Designing a nanobody against an XkdW family protein

The surface covered by this nanobody lay near the N-terminus of its target, an XkdW family protein from Bacillaceae. It consisted of a short strand with backbone groups available for hydrogen bonding, beside a patch of leucine, methionine and proline side chains from a helix and a loop.

Target sequence: MNIALAIMQLFPNAKPMEDFLVMDEGEGQFIAEWHINAPIPTEEELEKAWEEYLANKSEPKPTPEEIIENLEQENEQLKEKIELIQQALDDLILSGGGL

Starting nanobody: QVQLVESGGGLVQAGGSLRLSCAASGILNDIQETAWYRQDPGKQRALVARISLRSHIYYDDSVKGRFTISRDNAKNTVHLQMNSLKPEDTAVYYCNAANQDYFIMYWGQGTQVTVSS

Folding the sequences together gives this model.
Amino acid sequence: MNIALAIMQLFPNAKPMEDFLVMDEGEGQFIAEWHINAPIPTEEELEKAWEEYLANKSEPKPTPEEIIENLEQENEQLKEKIELIQQALDDLILSGGGL
Amino acid sequence: QVQLVESGGGLVQAGGSLRLSCAASGILNDIQETAWYRQDPGKQRALVARISLRSHIYYDDSVKGRFTISRDNAKNTVHLQMNSLKPEDTAVYYCNAANQDYFIMYWGQGTQVTVSS
């Protein structure tokens, strides 16, 4: 069972690593942080949600090539954002931008 | 299922070197994000160094130029080469890893590093 995926089944809008945190320190998974405005699910609720996740699962996983292409695209987008931020900073400096 | 085992800690004199190793056991030959954290007594764990699958590397400012993180994909192992050690580097060092498909943060048991003056 994956507790993080079970939580996302129960709370489809929850963001892992932000709204909750699941850890494994070598002895099994546990909920280390809980920031959802709802009670922490019981083990039975998590097991039921995991079974529902498995029953509904049909999404293909991206291939390694697809993962690489997505990361390269994201890297290029971030480079473009950095250039825009640098240009805005340069414009601010040239306009006397200690304002 | 996934276990991270740290090794290479120990006692060393100031100015000395240690090489920490973190081996992943189980089915994960595709751990994608690994990091080293340290924990001082009574404090929270602090990030020391991180290496991604694409070998993008981060270091905390206090260790830049002294520590080097590296990955051995053939052995599914991550290393932290610790040079020019200082007494301030004394801590328990933890290996941390994540797999992007499962949203679980994995931790090892920790290895003690002690730097004497």
């Amino acid at each position: 069972m994956n507790i993080a995926l079970a939580i996302m089944q129960l709370f489809p809008n929850a963001k892992p690593m932000e709204d909750f945190l699941v850890m494994d320190e070598g002895e099994g998974q546990f909920i280390a942080e809980w920031h959802i405005n709802a009670p922490i699910p019981t083990e039975e609720e998590l097991e039921k949600a995991w079974e529902e996740y498995l029953a509904n699962k049909s999404e293909p996983k991206p291939t390694p090539e697809e993962i690489i292409e997505n990361l390269e695209q994201e890297n290029e987008q971030l480079k473009e954002k950095i250039e825009l931020i640098q240009q805005a900073l340069d414009d601010l400096i040239l306009s006397g931008g200690g304002l | 299922q996934v276990q991270l085992v740290e090794s290479g800690g120990g006692l060393v004199q100031a100015g000395g070197s240690l090489r920490l190793s973190c081996a992943a056991s189980g089915i994960l030959n595709d751990i994608q994000e690994t990091a080293w954290y340290r924990q001082d007594p009574g404090k929270q764990r602090a990030l020391v160094a991180r290496i991604s699958l694409r070998s993008h590397i981060y270091y905390d400012d206090s260790v830049k130029g002294r520590f080097t993180i590296s990955r051995d994909n053939a052995k599914n192992t991550v290393h932290l080469q610790m040079n020019s050690l200082k007494p301030e580097d004394t801590a328990v060092y933890y290996c941390n890893a994540a797999n992007q498909d499962y949203f679980i943060m994995y931790w090892g048991q920790g290895t003690q590093v002690t730097v004497s003056s």

All structures and outcomes described here were predicted by a model, and none came from experiment. Numbering runs sequentially along each chain, without an antibody scheme.

The starting binder relied mainly on its third binding loop, CDR3. Its Met105 formed backbone hydrogen bonds with target Val22 and Asp24, and framework Trp107 extended that pairing at Asp24, much as neighbouring strands join in a sheet. Each design was made from the parent sequence, meaning the best one up to that point, and compared with it. All changes were to the binder.

1. The first design changed isoleucine 104 to asparagine, methionine 105 to tyrosine and tyrosine 106 to glutamate. Ile104 had packed against target Asn2, Val22, Met23 and Gln29, Met105 against target Met17, Leu21 and Met23, and Tyr106 against target Asp24. The result was a large predicted loss, with no reliable bound structure. Lost hydrophobic contact and an acid next to Asp24 were both plausible causes.

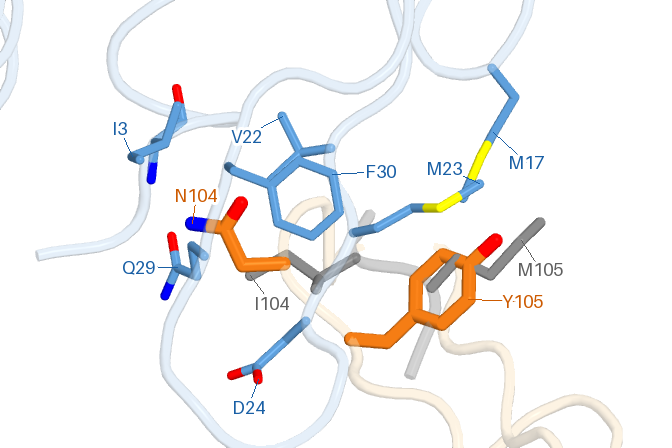
Methionine 105 to tyrosine and isoleucine 104 to asparagine on the parent's pose, with old side chains gray, new ones orange and target residues, including Met17, Val22 and Met23, blue. Throughout, dashed lines are the polar contacts of just the one model drawn; the text goes by what most predictions agree on, which may be fewer bonds.

2. Next came phenylalanine 103 to asparagine, methionine 105 to tryptophan and tyrosine 106 to lysine. Phe103 had rested on target Leu5, Met8 and Pro16, while the other two lined the target strand. This combination was expected to reduce affinity sharply, and the binder could not be placed with confidence. A small amide probably covered the greasy patch poorly, though the other changes may have mattered as much.

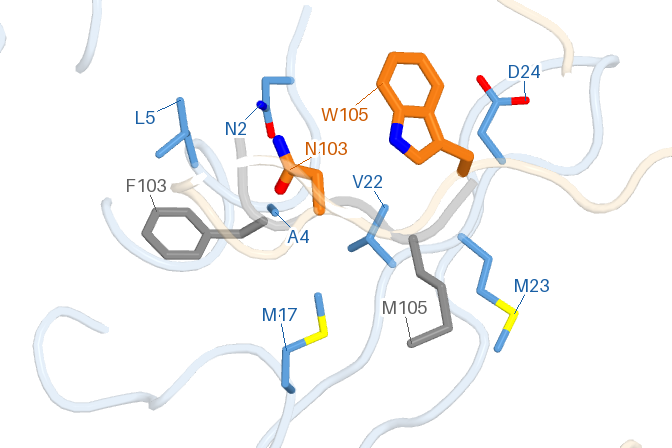
Phenylalanine 103 to asparagine and methionine 105 to tryptophan on the parent's pose, near target Leu5, Met17 and Met23.

3. Isoleucine 104 to proline altered only the residue touching target Asn2, Val22, Met23 and Gln29. A large predicted loss followed, leaving the binding mode unresolved. Proline restricts the backbone, so it may have distorted the adjacent strand pairing as well as removing isoleucine's packing.

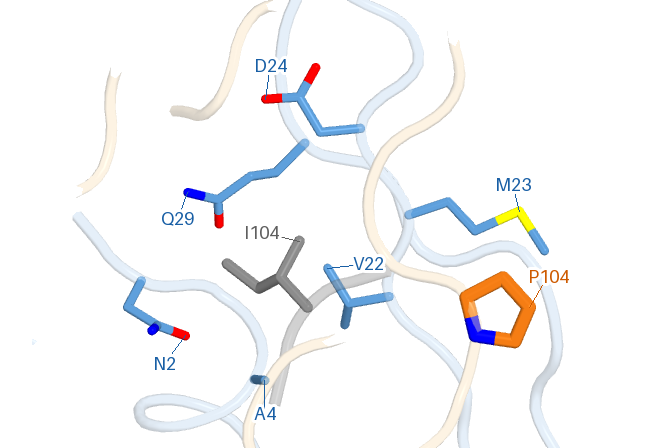
Isoleucine 104 to proline on the parent's pose, beside target Val22, Met23 and Gln29.

4. Changing isoleucine 104 to threonine put another beta-branched residue against the same four target neighbours. Predicted affinity fell steeply, and no dependable complex emerged. Threonine generally suits strands, which suggested that the position also needed isoleucine's size or nonpolar surface.

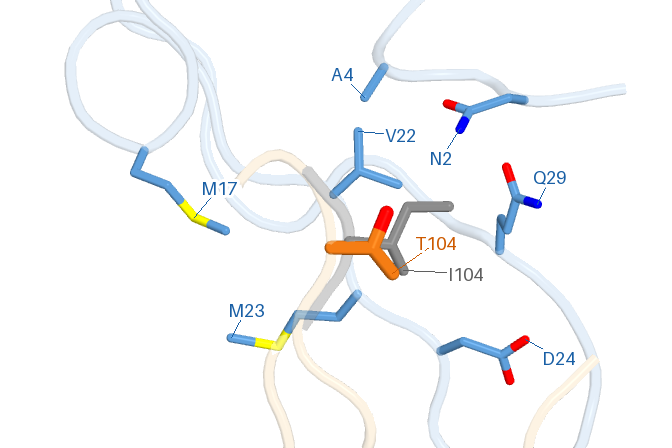
Isoleucine 104 to threonine on the parent's pose, near target Asn2, Val22 and Gln29.

5. Methionine 105 to glutamate replaced the side chain lying among target Met17, Leu21 and Met23. This alone was expected to reduce affinity greatly. The new contacts were uncertain, but burying a charge among three hydrophobic residues would likely cost hydration with little in return.

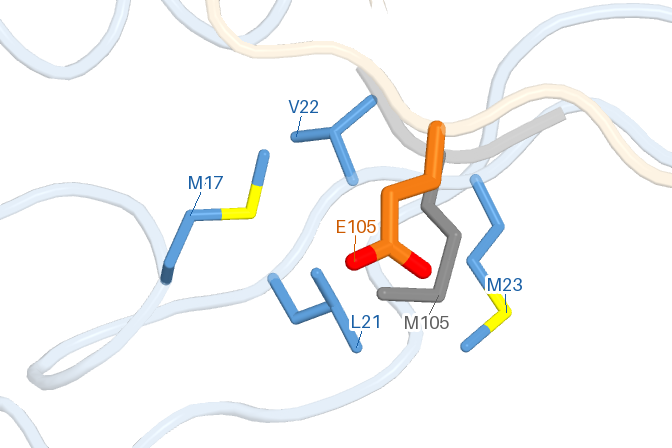
Methionine 105 to glutamate, with target Met17, Leu21, Val22 and Met23.

6. This design combined asparagine 29 to serine in CDR1, histidine 56 to arginine in CDR2 and isoleucine 104 to valine. Only Ile104 had made steady contact, on and around the target strand. There was a predicted loss, milder than the earlier ones, again without a trustworthy pose. Valine is nonpolar but one carbon smaller, so it may have preserved part of the packing, although its effect was not isolated.

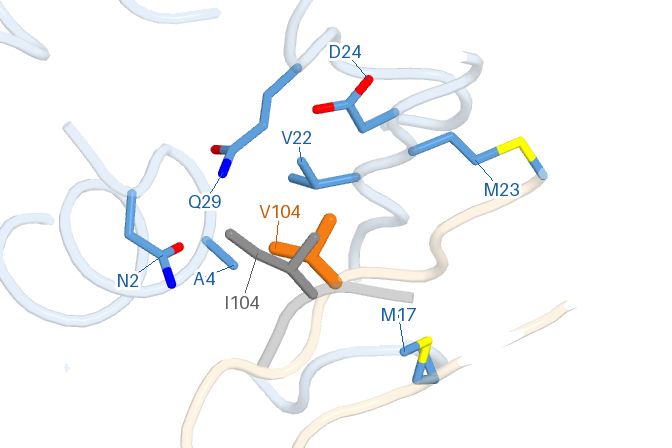
Isoleucine 104 to valine, with target Asn2, Val22, Met23 and Gln29.

7. Arginine 54 to leucine changed a CDR2 residue that had just grazed target Ile68. Predicted affinity was essentially unchanged, and the parent sequence was retained. Leu54 found no lasting partner, consistent with a position outside the main interface.

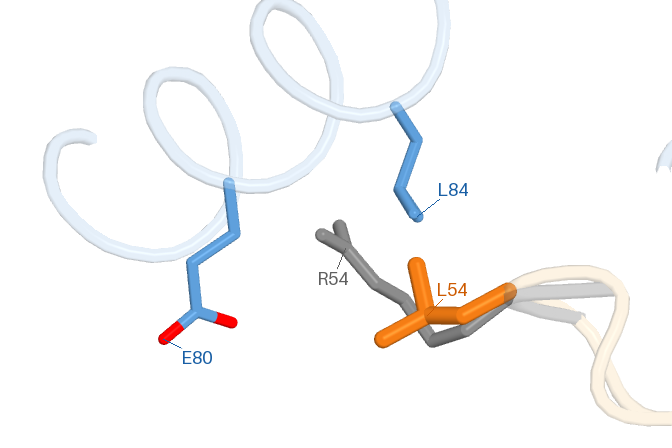
Arginine 54 to leucine, with the parent laid onto the new pose and target Glu80 and Leu84 drawn.

8. Arginine 54 to valine accompanied phenylalanine 103 to isoleucine and tyrosine 106 to methionine. Arg54 had been peripheral, whereas the two rings had covered the target's Leu5 patch and Asp24, respectively. The predicted loss was large, and the model settled on no clear arrangement. Both CDR3 replacements were hydrophobic, hinting that aromatic shape mattered at one or both sites.

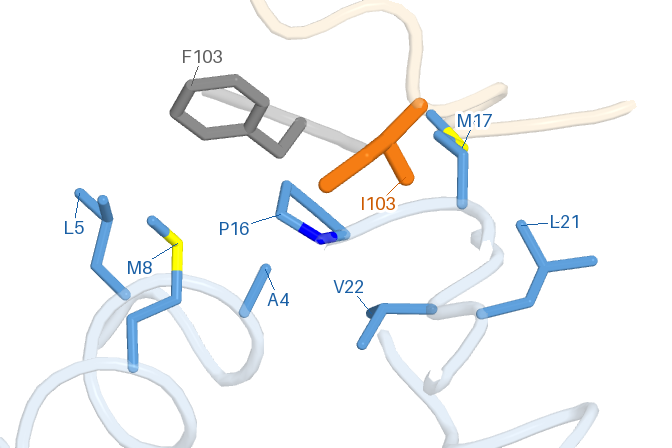
Phenylalanine 103 to isoleucine on the parent's pose, facing target Leu5, Met8 and Pro16.

9. Tyrosine 102 to threonine, phenylalanine 103 to serine and tyrosine 106 to tryptophan came together. The backbone of Tyr102 had hydrogen bonded to target Asn2, with Phe103 on the hydrophobic patch and Tyr106 on target Asp24. These changes were expected to reduce affinity substantially. No contacts could be assigned reliably, but serine's inability to fill a phenyl ring's space offered one explanation.

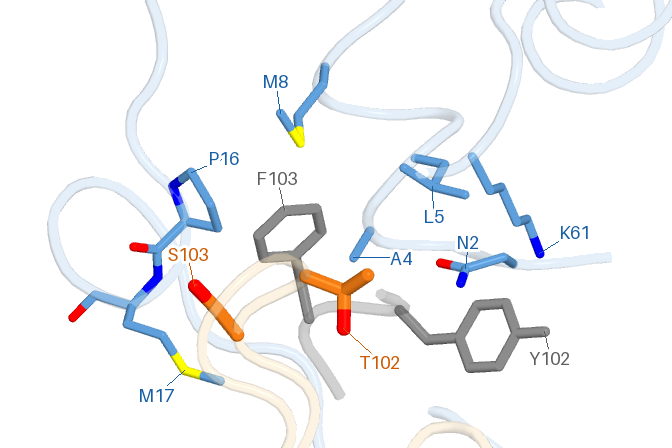
Phenylalanine 103 to serine and tyrosine 102 to threonine on the parent's pose, near target Asn2, Leu5 and Met8.

10. Another design changed arginine 54 to histidine, methionine 105 to glutamine and tyrosine 106 to leucine. On the target, Arg54 had brushed Ile68, Met105 had met Met17, Leu21 and Met23, and Tyr106 had touched Asp24. It gave a large predicted loss and no credible docking. Glutamine is about as long as methionine but polar, a possible mismatch that could not be separated from the other changes.

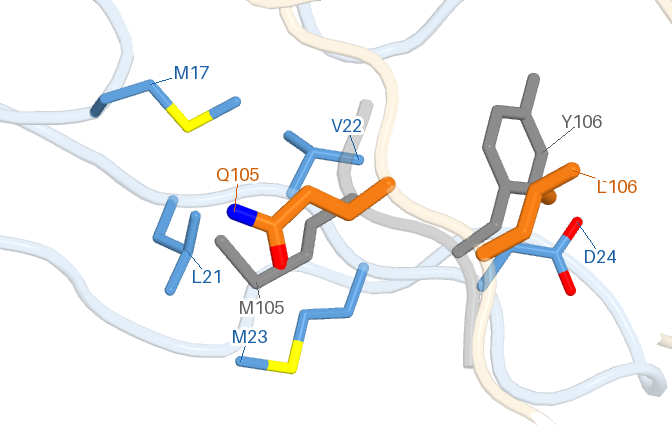
Methionine 105 to glutamine and tyrosine 106 to leucine on the parent's pose, along target Leu21 to Asp24.

11. Tyrosine 106 to asparagine exchanged just the ring lying against target Asp24. A large loss was predicted, with the binder's placement left uncertain. Although asparagine can hydrogen bond to aspartate, it apparently could not substitute for tyrosine's broad packing surface.

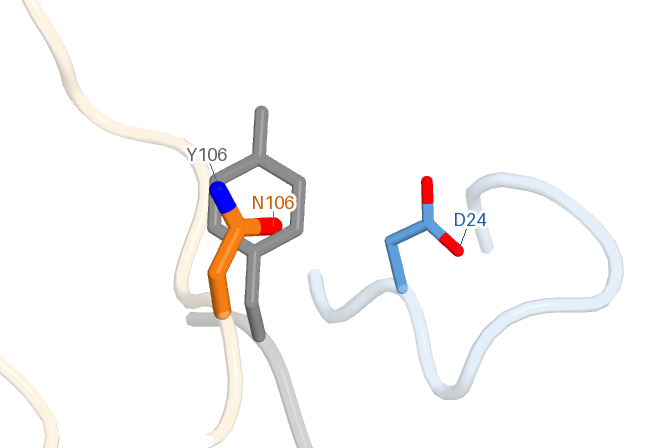
Tyrosine 106 to asparagine beside target Asp24.

12. Alanine 98 to valine enlarged a CDR3 residue that had no steady target contact. It was expected to enhance affinity greatly, and this design became the parent sequence. Val98 packed against target Met17. Its two extra methyl groups probably bridged a gap, extending the hydrophobic interface while leaving the strand-pairing residues in place.

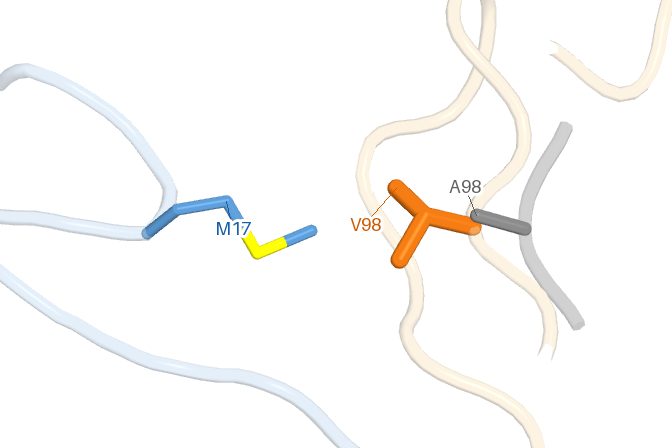
Alanine 98 to valine beside target Met17.

13. Glutamine 100 to tyrosine changed another CDR3 residue without a stable target partner. It brought a predicted gain and was carried forward with Val98. Tyr100 made no steady contact either, and binder Ile104 stopped packing against target Asn2, so the contacts did not explain the improvement.

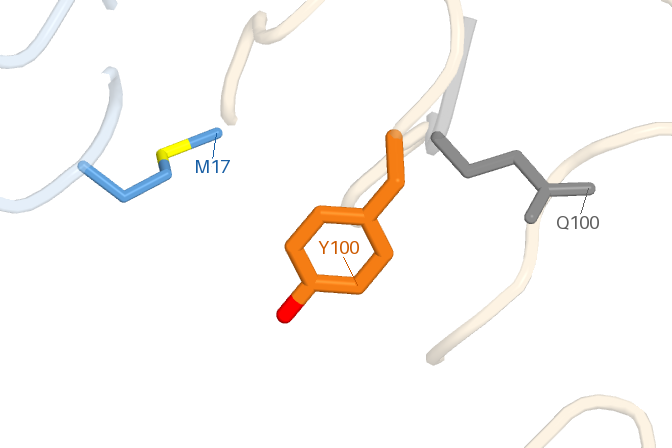
Glutamine 100 to tyrosine, with target Met17.

14. Glutamine 32 to serine in CDR1 was combined with asparagine 99 to aspartate and tyrosine 102 to arginine in CDR3. Only Tyr102 had engaged the target consistently, through its backbone bond to Asn2. Together they were expected to enhance affinity, and all three entered the parent sequence. The pose shifted, Arg102 kept the backbone bond, and Ser32 and Asp99 made no persistent target contacts. The loop may have seated better, but no single change could be credited.

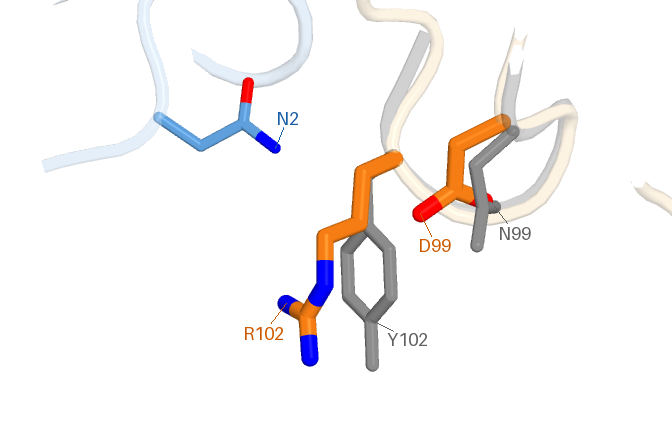
Tyrosine 102 to arginine and asparagine 99 to aspartate, with the parent laid onto the new pose near target Asn2.

15. Isoleucine 104 to glutamine replaced a side chain that by then packed only against target Gln29. The outcome was a large predicted loss, without a well-defined complex. As with threonine, a polar replacement seemed unsuitable, perhaps because isoleucine also helped hold the loop in its binding shape.

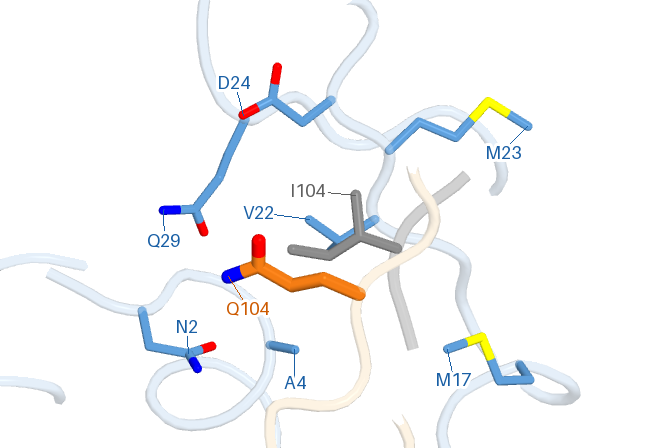
Isoleucine 104 to glutamine, with target Val22, Met23 and Gln29.

16. Leucine 53 to glycine removed a CDR2 side chain that had no regular contact with the target. Neither a gain nor a loss was predicted, and the change was not kept. Gly53 also lacked steady contacts, suggesting that this position contributed little.

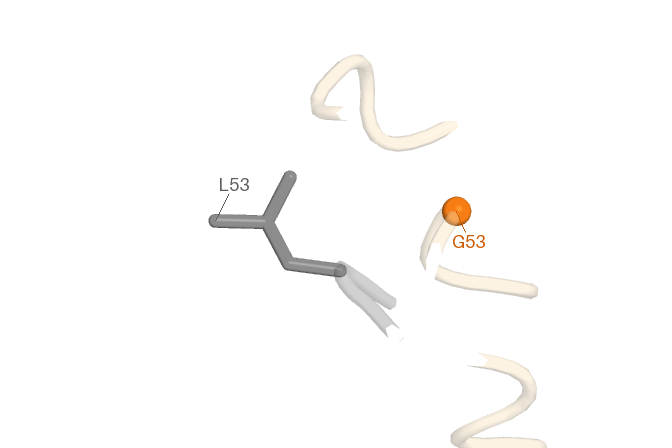
Leucine 53 to glycine, with the parent laid onto the new pose and no target residue close enough to draw.

The best sequence overall was design 14, carrying Ser32, Val98, Asp99, Tyr100 and Arg102. It showed a large predicted gain over the start and a confidently modelled interface, which retained the strand pairing and included a hydrogen bond from binder Gln1 to target Asp24.

Final nanobody: QVQLVESGGGLVQAGGSLRLSCAASGILNDISETAWYRQDPGKQRALVARISLRSHIYYDDSVKGRFTISRDNAKNTVHLQMNSLKPEDTAVYYCNAVDYDRFIMYWGQGTQVTVSS

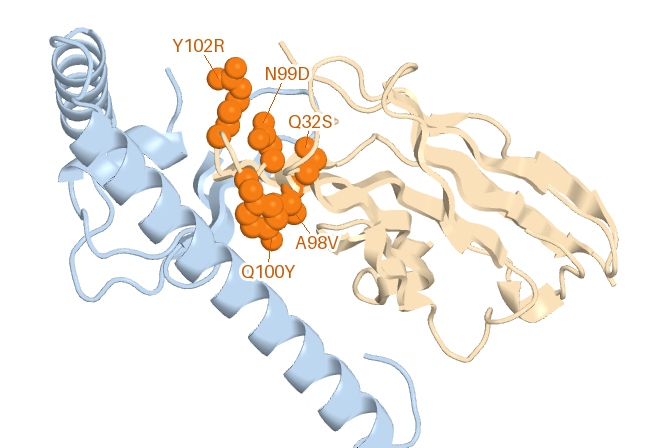
The whole final complex, with the target pale blue, the binder pale orange and side chains that differ from the start as orange spheres.

For this target, the predictions favored a binder whose backbone at positions 105 and 107 paired with the target strand at Val22 and Asp24, surrounded by well-fitted side chains. Single changes supported nonpolar isoleucine at 104, methionine at 105 against target Leu21 and Met23, tyrosine at 106 over target Asp24, and valine at 98 reaching target Met17. Phenylalanine at 103 appeared to suit target Leu5, Met8 and Pro16, although it was only ever replaced alongside other residues. Position 102 bonded through its backbone and accepted arginine, while the single changes at 53 and 54 made little difference.

The changes to avoid, by these predictions, were proline or polar residues at 104, a negative charge at 105 and a small polar residue at 106. Every design that altered positions 103 to 106 had lower predicted affinity, and the predicted gains came from keeping that stretch intact while changing residues mostly just before it in CDR3.